# Reading a nanobody interface on DNA gyrase subunit A

The target, from Pseudonocardia DNA gyrase subunit A: MRPEGPQFSPEEHAEQLRLARERLAQLESLDLALGRWREVVEAIAASANRAEAVAALRGLLGVDENGAHSIVQLQWARLTRDTVGHIRQEIEEIRRDIDQLGG

The starting binder, a 125-residue nanobody: QVQLQESGGGLVQPGGSLRLSCAASGLTSSIKYMGWFRQAPGKEREFVAMISEGSGTADYADSVKGRFTISRDNGKNTVYLQMDSLKPEDTAVYYCAAGSGNPTYFYRARFIDSWGQGTQVTVSS

This is the structural model for those sequences.
């Protein structure tokens, strides 16, 4: 018997697929923001507070609220090519998980 | 031999804040995520927050989004959970967690490779 990947009950399977799709959307939002980082920084700097920044990023990038919150929390150190590479690798990994779960 | 030690728990009024710390030692290159779970009396241990060791990106349970922030100090192998706007529903033992699986596995307690001892957080009026 080969070692098994995660075994999910039917209820767990549906929830894991939902979580994986939400994480994918979040990572894709971050990748988009890093590609348009000048616009992102300008929008945040023009905002009075975090709530306004989140709203501005949703409008600017067309991302959901979770994605916009994630972008606001980005540290400047995450602009490096290493970070972009890790994000893209994580996107590929989660897409494989979604495929394995039947999504 | 991953070892995780939590600190920073305590008693706080609703609306208050706490900062949890998790000092990690013995981390291996196979660990992909660190994070926090919590367990209220009579309930299963549930996911709270995670941070990717590779990208430094974070994710949160829906019930804590906007109120809790996970971060890390790479130089000291310490992970933090800043908990703001605390509610009585946040009362639980909080556990630091380290996992080697992909993120879909980190959301479930049974797939976590290493746990801390837990620190009590009590939010009461």
């Amino acid at each position: 018997m080969r070692p098994e990947g995660p075994q999910f009950s039917p209820e767990e399977h549906a929830e894991q697929l939902r979580l994986a799709r939400e994480r994918l959307a979040q990572l894709e939002s971050l990748d988009l923001a890093l590609g348009r980082w000048r616009e992102v920084v300008e929008a945040i700097a023009a905002s009075a507070n975090r709530a306004e920044a989140v709203a501005a990023l949703r409008g600017l990038l067309g991302v959901d609220e979770n994605g916009a919150h994630s972008i606001v929390q980005l540290q400047w150190a995450r602009l490096t090519r290493d970070t972009v590479g890790h994000i893209r690798q994580e996107i590929e990994e989660i897409r494989r998980d979604i495929d394995q779960l039947g999504g | 031999q991953v070892q995780l030690q939590e600190s920073g728990g305590g008693l706080v009024q609703p609306g208050g804040s706490l900062r949890l710390s998790c000092a990690a030692s013995g981390l291996t290159s196979s660990i992909k995520y660190m994070g926090w779970f919590r367990q209220a009396p009579g309930k299963e241990r549930e996911f709270v927050a995670m941070i990717s060791e590779g990208s430094g990106t974070a994710d949160y349970a829906d019930s804590v989004k906007g109120r809790f922030t996970i971060s890390r100090d790479n130089g000291k192998n310490t992970v933090y959970l800043q908990m703001d706007s605390l509610k009585p529903e946040d009362t639980a033992v909080y556990y630091c967690a380290a996992g080697s699986g992909n993120p879909t596995y980190f959301y479930r307690a049974r797939f976590i490779d290493s746990w801390g001892q837990g620190t009590q957080v009590t939010v009461s009026s």

Residues are numbered sequentially along each chain, with no antibody numbering scheme. All structures and effects on binding here are computed, and none is measured.

## The site

The nanobody meets a mostly helical surface. Its CDR2 loop lies against target R23, Q26, L30, R78, H86, I87 and E90, a mixture of charged, polar and hydrophobic side chains. Its CDR3 loop reaches from target D97 across A20, L19, Q16 and E12 to residues P6, Q7 and F8 near the N-terminus.

Each variant is built on the baseline, the best design so far, and compared with it. Mutations always refer to the binder, and the first baseline is the starting sequence.

## The CDR3 arginines and the region around target E90

R110Y gives a far worse predicted binder. In the baseline, this CDR3 arginine forms a salt bridge with target E12 and a hydrogen bond to the backbone of target Q7. The variant has no reliable pose, so its contacts cannot be read. Tyrosine lacks the charge and flexible reach of arginine, which may be needed to link the target's helix to the neighboring loop.

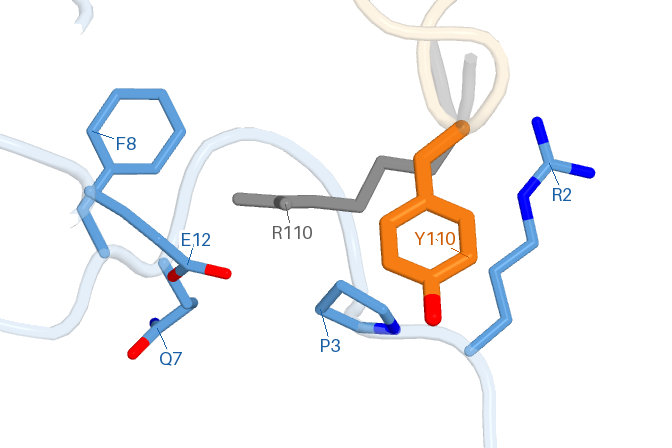
R110Y beside target Q7, F8 and E12, with the old side chain in gray, the new one in orange and target residues in blue. Each close-up shows one of several predicted models, with close polar atoms joined by dashes; the discussion ignores those that don't recur across predictions.

Y33L and G54V together leave the modelled hold on the target much looser. Binder Y33, in CDR1, only grazes target E90, while binder G54, in CDR2, just brushes target H86 and E90. The variant cannot be placed with confidence, and such light original contacts do not explain why. Either mutation might disturb a loop, but the pair does not tell us which is responsible.

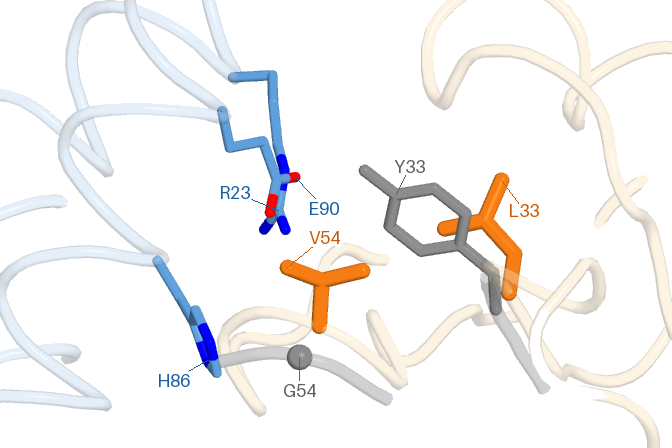
Y33L and G54V, shown with target R23, H86 and E90.

Carrying R108F, the binder is greatly impaired in predicted binding. The CDR3 arginine rests against target E12 and Q16 and hydrogen-bonds to the latter. With phenylalanine, no dependable pose emerges. The ring offers bulk without a charge or hydrogen-bond donor, probably a poor match for this polar face of the helix.

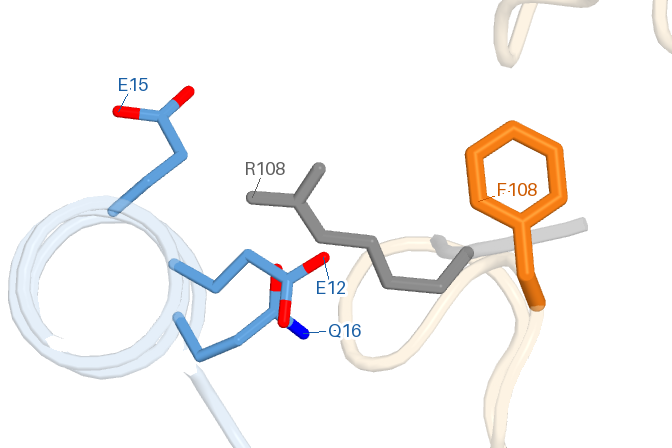
R108F, with the variant laid onto the earlier design's pose near target E12, E15 and Q16.

R108G also makes a far worse binder in the prediction. Removing the side chain leaves this position without steady target contact, and the pose shifts. Binder Y33 gains a hydrogen bond to target E93, and there is some new packing, but binder S55 loses its bond to target R78 and binder N102 its bond to target D97. The spread of these changes suggests that the arginine helps position the whole nanobody.

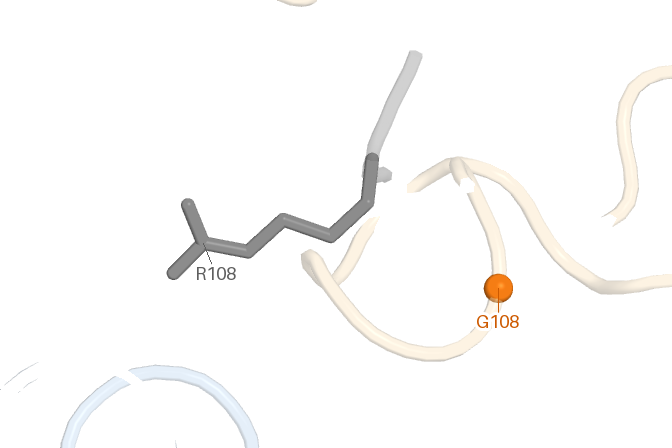
R108G, with the old binder laid onto the new pose and no target residue close enough to be drawn.

R108S loosens the computed hold, though less severely. Serine is polar, but so short that it hardly reaches target E12 and Q16. Binder T104 also loses its backbone hydrogen bond to target Q16, while binder D59 gains packing against target R23. Polarity alone seems insufficient without length or charge. None of the mutations so far is kept.

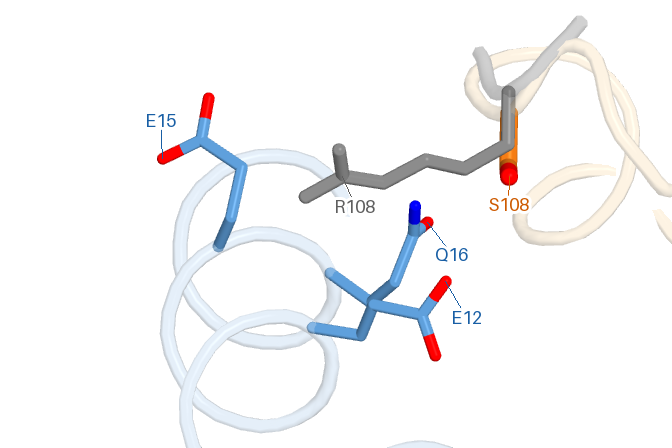
R108S beside target E12, E15 and Q16.

## CDR2 against the helices

With G54R, the binder is improved in predicted binding. Where glycine scarcely met the target, arginine packs against target H86 and E90, forms salt bridges with target E90 and E93, and hydrogen-bonds to H86 through its own backbone. Binder T57 also gains contact with target L27.

Residues three positions apart can share a face of a helix, so these glutamates present an acidic patch that a long, positive side chain can span. That match probably accounts for the gain. It also shows that glycine is not required here. G54R enters the baseline.

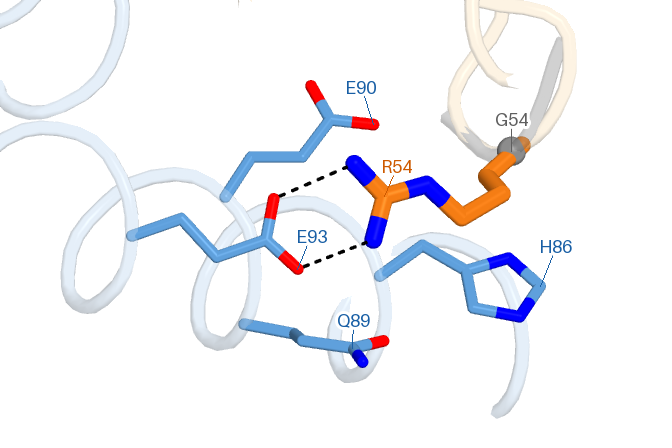
G54R among target H86, Q89, E90 and E93.

T57Y yields a much worse modelled binder. Threonine in CDR2 hydrogen-bonds to target R23 and nestles against target L27, L30 and I87. Tyrosine keeps the leucine contacts, packs against target R23 and Q26 and bonds to Q26, but no longer touches I87. Its neighbor, binder A58, loses its backbone bonds to target R23 and Q26, and binder R54 loses packing against target E90. Although CDR3 gains some contacts, the ring appears too large to fit without displacing CDR2, and the baseline retains threonine.

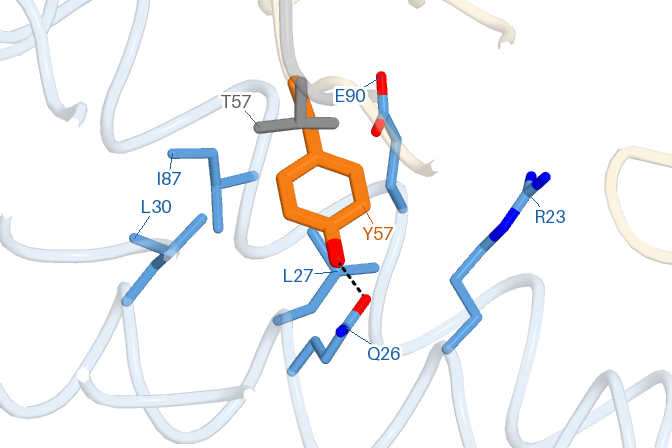
T57Y surrounded by target R23, Q26, L27, L30, I87 and E90.

## CDR3 between target E12 and D97

Y107W leaves the predicted grip far looser. Tryptophan lies against target L19 just as tyrosine does, so the direct contact explains little. Elsewhere, binder S55 gains packing with target I87, but binder T104 loses packing with target D97 and binder R108 with target Q16. The salt bridge from binder framework residue D62 to target R18 also disappears. The larger ring may unsettle the way its neighbors sit.

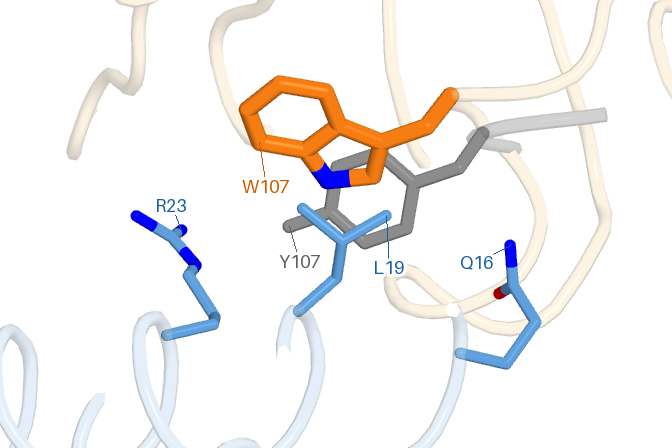
Y107W near target Q16, L19 and R23.

Carrying R108F, now on top of G54R, the binder is impaired in computed binding. In this baseline, the arginine makes a salt bridge with target E12 as well as bonding to target Q16, whereas phenylalanine finds no stable contact. Binder Y105 picks up packing against target L19, A20 and I94, but binder N102 releases target D97 and binder T104 loses its backbone bond to target Q16. The added hydrophobic contact apparently cannot replace these polar interactions.

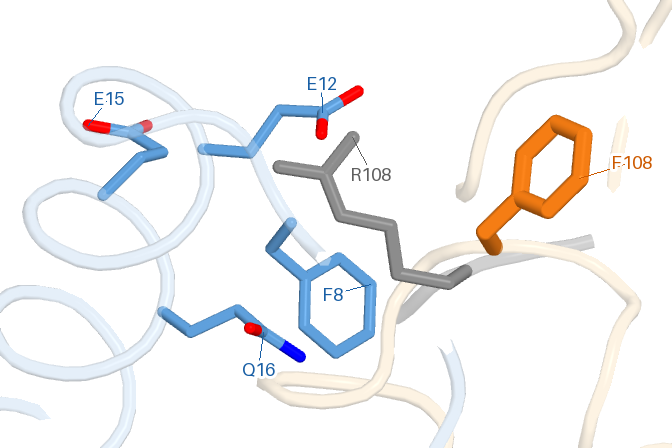
R108F with target F8, E12, E15 and Q16.

Y107L produces a worse predicted binder. Leucine is hydrophobic, yet here it fails to maintain tyrosine's contact with target L19. Binder T104 also loses its hydrogen bonds to target Q16 and D97. With both a larger and a smaller replacement faring worse, tyrosine's particular shape may help support CDR3. The baseline still carries only G54R.

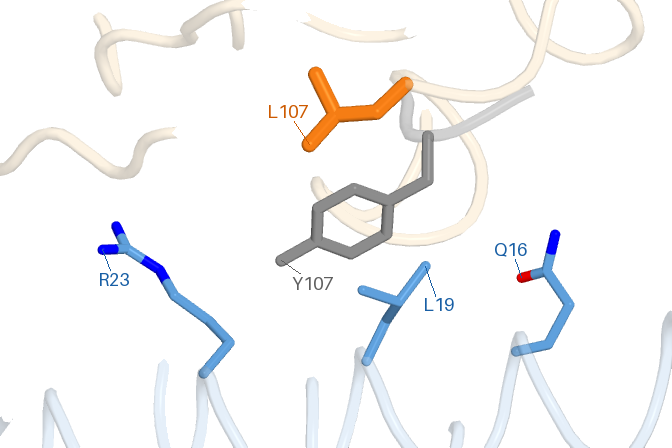
Y107L beside target Q16, L19 and R23.

P103A tightens the modelled hold. This CDR3 proline packs against target I94, while alanine makes only glancing contact with target I94 and R23. Binder N102 gains packing against target E93, but the contacts do not clearly explain the improvement. Proline restricts the backbone, so replacing it may let the loop settle more comfortably. P103A joins G54R in the baseline.

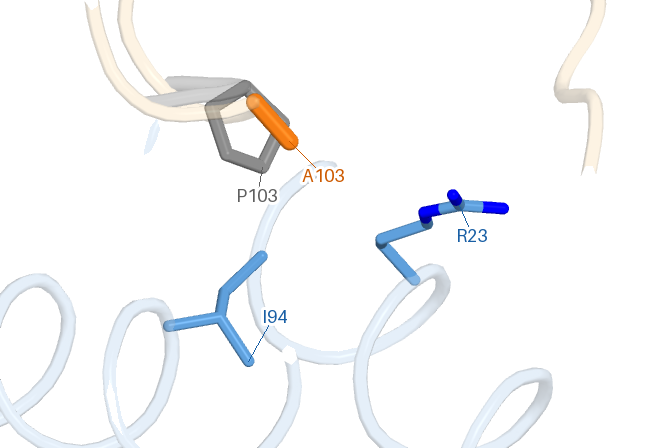
P103A near target R23 and I94.

With Y33L and R110E, the binder is severely impaired in predicted binding. Binder Y33 has only faint contact with target R23 and E90, whereas binder R110 ties together target Q7 and E12. No trustworthy pose is found for the variant. Glutamate would put a negative charge near target E12, making repulsion a plausible cause. However, Y33L is never tested alone and could contribute too. Neither mutation is retained.

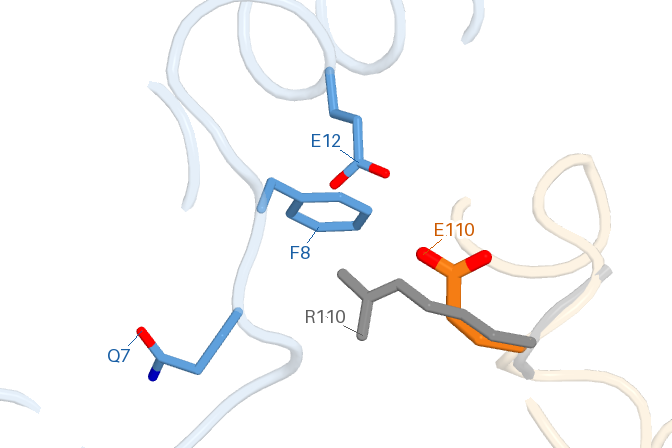
R110E, with the variant laid onto the earlier design's pose near target Q7, F8 and E12.

## Hydrophobic contacts and the CDR2 turn

T57I with Y105F gives a better predicted binder. In CDR2, isoleucine preserves threonine's packing against target L27, L30 and I87, and the hydrogen bond to target R23 now comes from its backbone. Isoleucine branches like threonine but has no hydroxyl, which should suit these nonpolar neighbors without the bulk of tyrosine. In CDR3, binder Y105 packs against target P6 in this baseline, while phenylalanine packs against target F8.

Both mutations make a side chain more hydrophobic, but their individual contributions cannot be separated. The pair is carried forward with G54R and P103A.

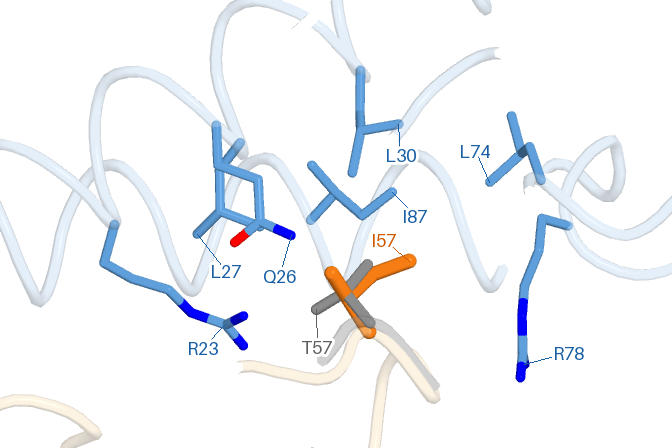
T57I with target R23, Q26, L27, L30, L74, R78 and I87.

Y107L, on this updated baseline, leaves the computed hold looser. This time leucine keeps the contact with target L19, and binder S55 even gains a backbone hydrogen bond to target E90. The contacts therefore do not account for the loss. As with tryptophan, touching target L19 is evidently not enough, and tyrosine stays.

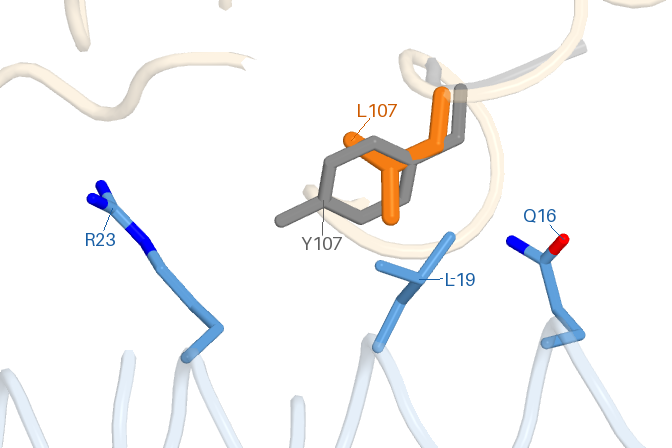
Y107L in the updated baseline, shown with target Q16, L19 and R23.

Carrying S55A and G56T, the binder is much weaker in predicted binding. In the baseline, both CDR2 residues hydrogen-bond through their backbones to target R78, and the serine also bonds to target E90. The variant's placement is too uncertain to reveal new contacts. Alanine removes a hydroxyl, and threonine may resist a backbone shape that glycine adopts easily. Either or both could be responsible, and neither is kept.

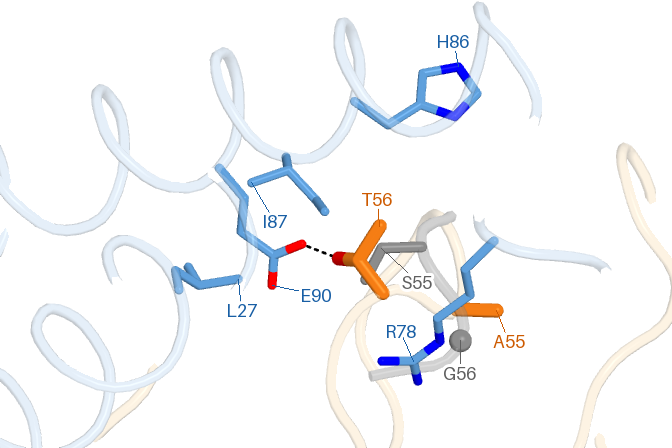
S55A and G56T near target L27, R78, H86, I87 and E90.

S55N brings essentially no change in predicted binding. Asparagine preserves serine's bonds to target R78 and E90 and adds packing against target H86 and I87. Around target E90, binder Y33 gains a hydrogen bond while binder S52 loses one. This looks like an even exchange between similar polar networks, and the baseline keeps serine.

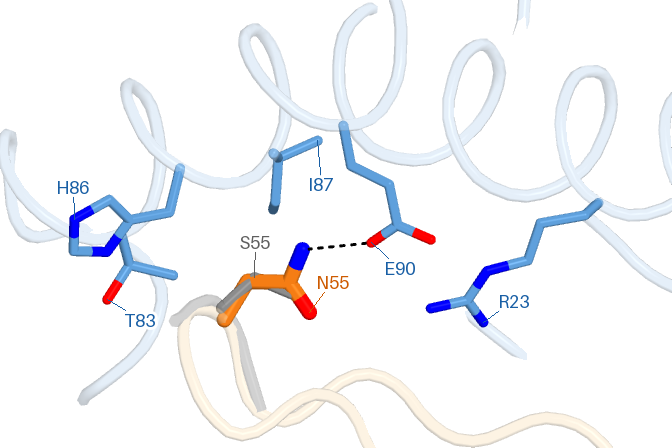
S55N among target R23, T83, H86, I87 and E90.

## The complete interface

The best design overall combines G54R, T57I, P103A and Y105F. It is predicted to bind far better than the starting nanobody, with a confidently modelled interface.

Its sequence: QVQLQESGGGLVQPGGSLRLSCAASGLTSSIKYMGWFRQAPGKEREFVAMISERSGIADYADSVKGRFTISRDNGKNTVYLQMDSLKPEDTAVYYCAAGSGNATFFYRARFIDSWGQGTQVTVSS

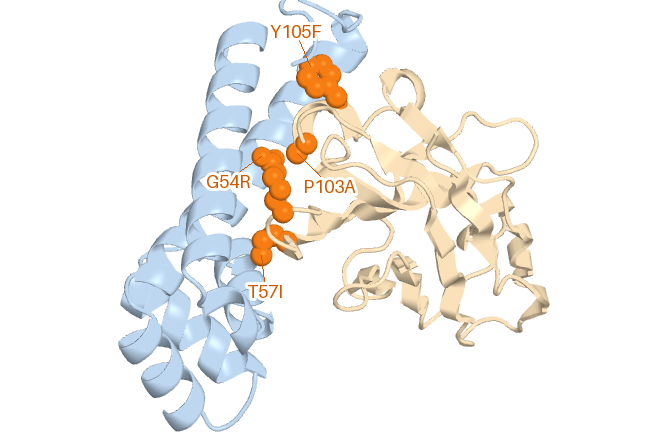
The whole final complex, with the target in pale blue, the binder in pale orange and side chains that differ from the start as orange spheres.

## What this target wants from a binder

The predictions favor long, positive side chains facing the target's acidic patches. Binder R54 spans target E90 and E93, binder R110 links target E12 to the backbone of Q7, and binder R108 lies along target E12 and Q16, pairing with target E15 in the final model. Every tested replacement at binder position 108 or 110 scores against binding in the predictions, so arginine is the choice at both.

In CDR2, they favor a compact side chain at binder position 57, such as isoleucine, against target L27, L30 and I87. Tyrosine is best avoided there. Serine or asparagine suits binder position 55 beside target E90. Keeping binder G56 and Y33 is prudent, although their replacements are tested only in pairs. The backbone bonds from this loop to target R23, Q26 and R78 appear worth protecting.

In CDR3, the predictions favor alanine over proline at binder position 103, and tyrosine over leucine or tryptophan at 107, against target L19. Phenylalanine at binder position 105, beside target F8, is supported only together with T57I. Binder N102 and T104 should stay within hydrogen-bonding reach of target D97, and T104 of target Q16 as well. Several variants with weaker predicted binding disturb these bonds, so a new contact is worth weighing against what its neighbors give up.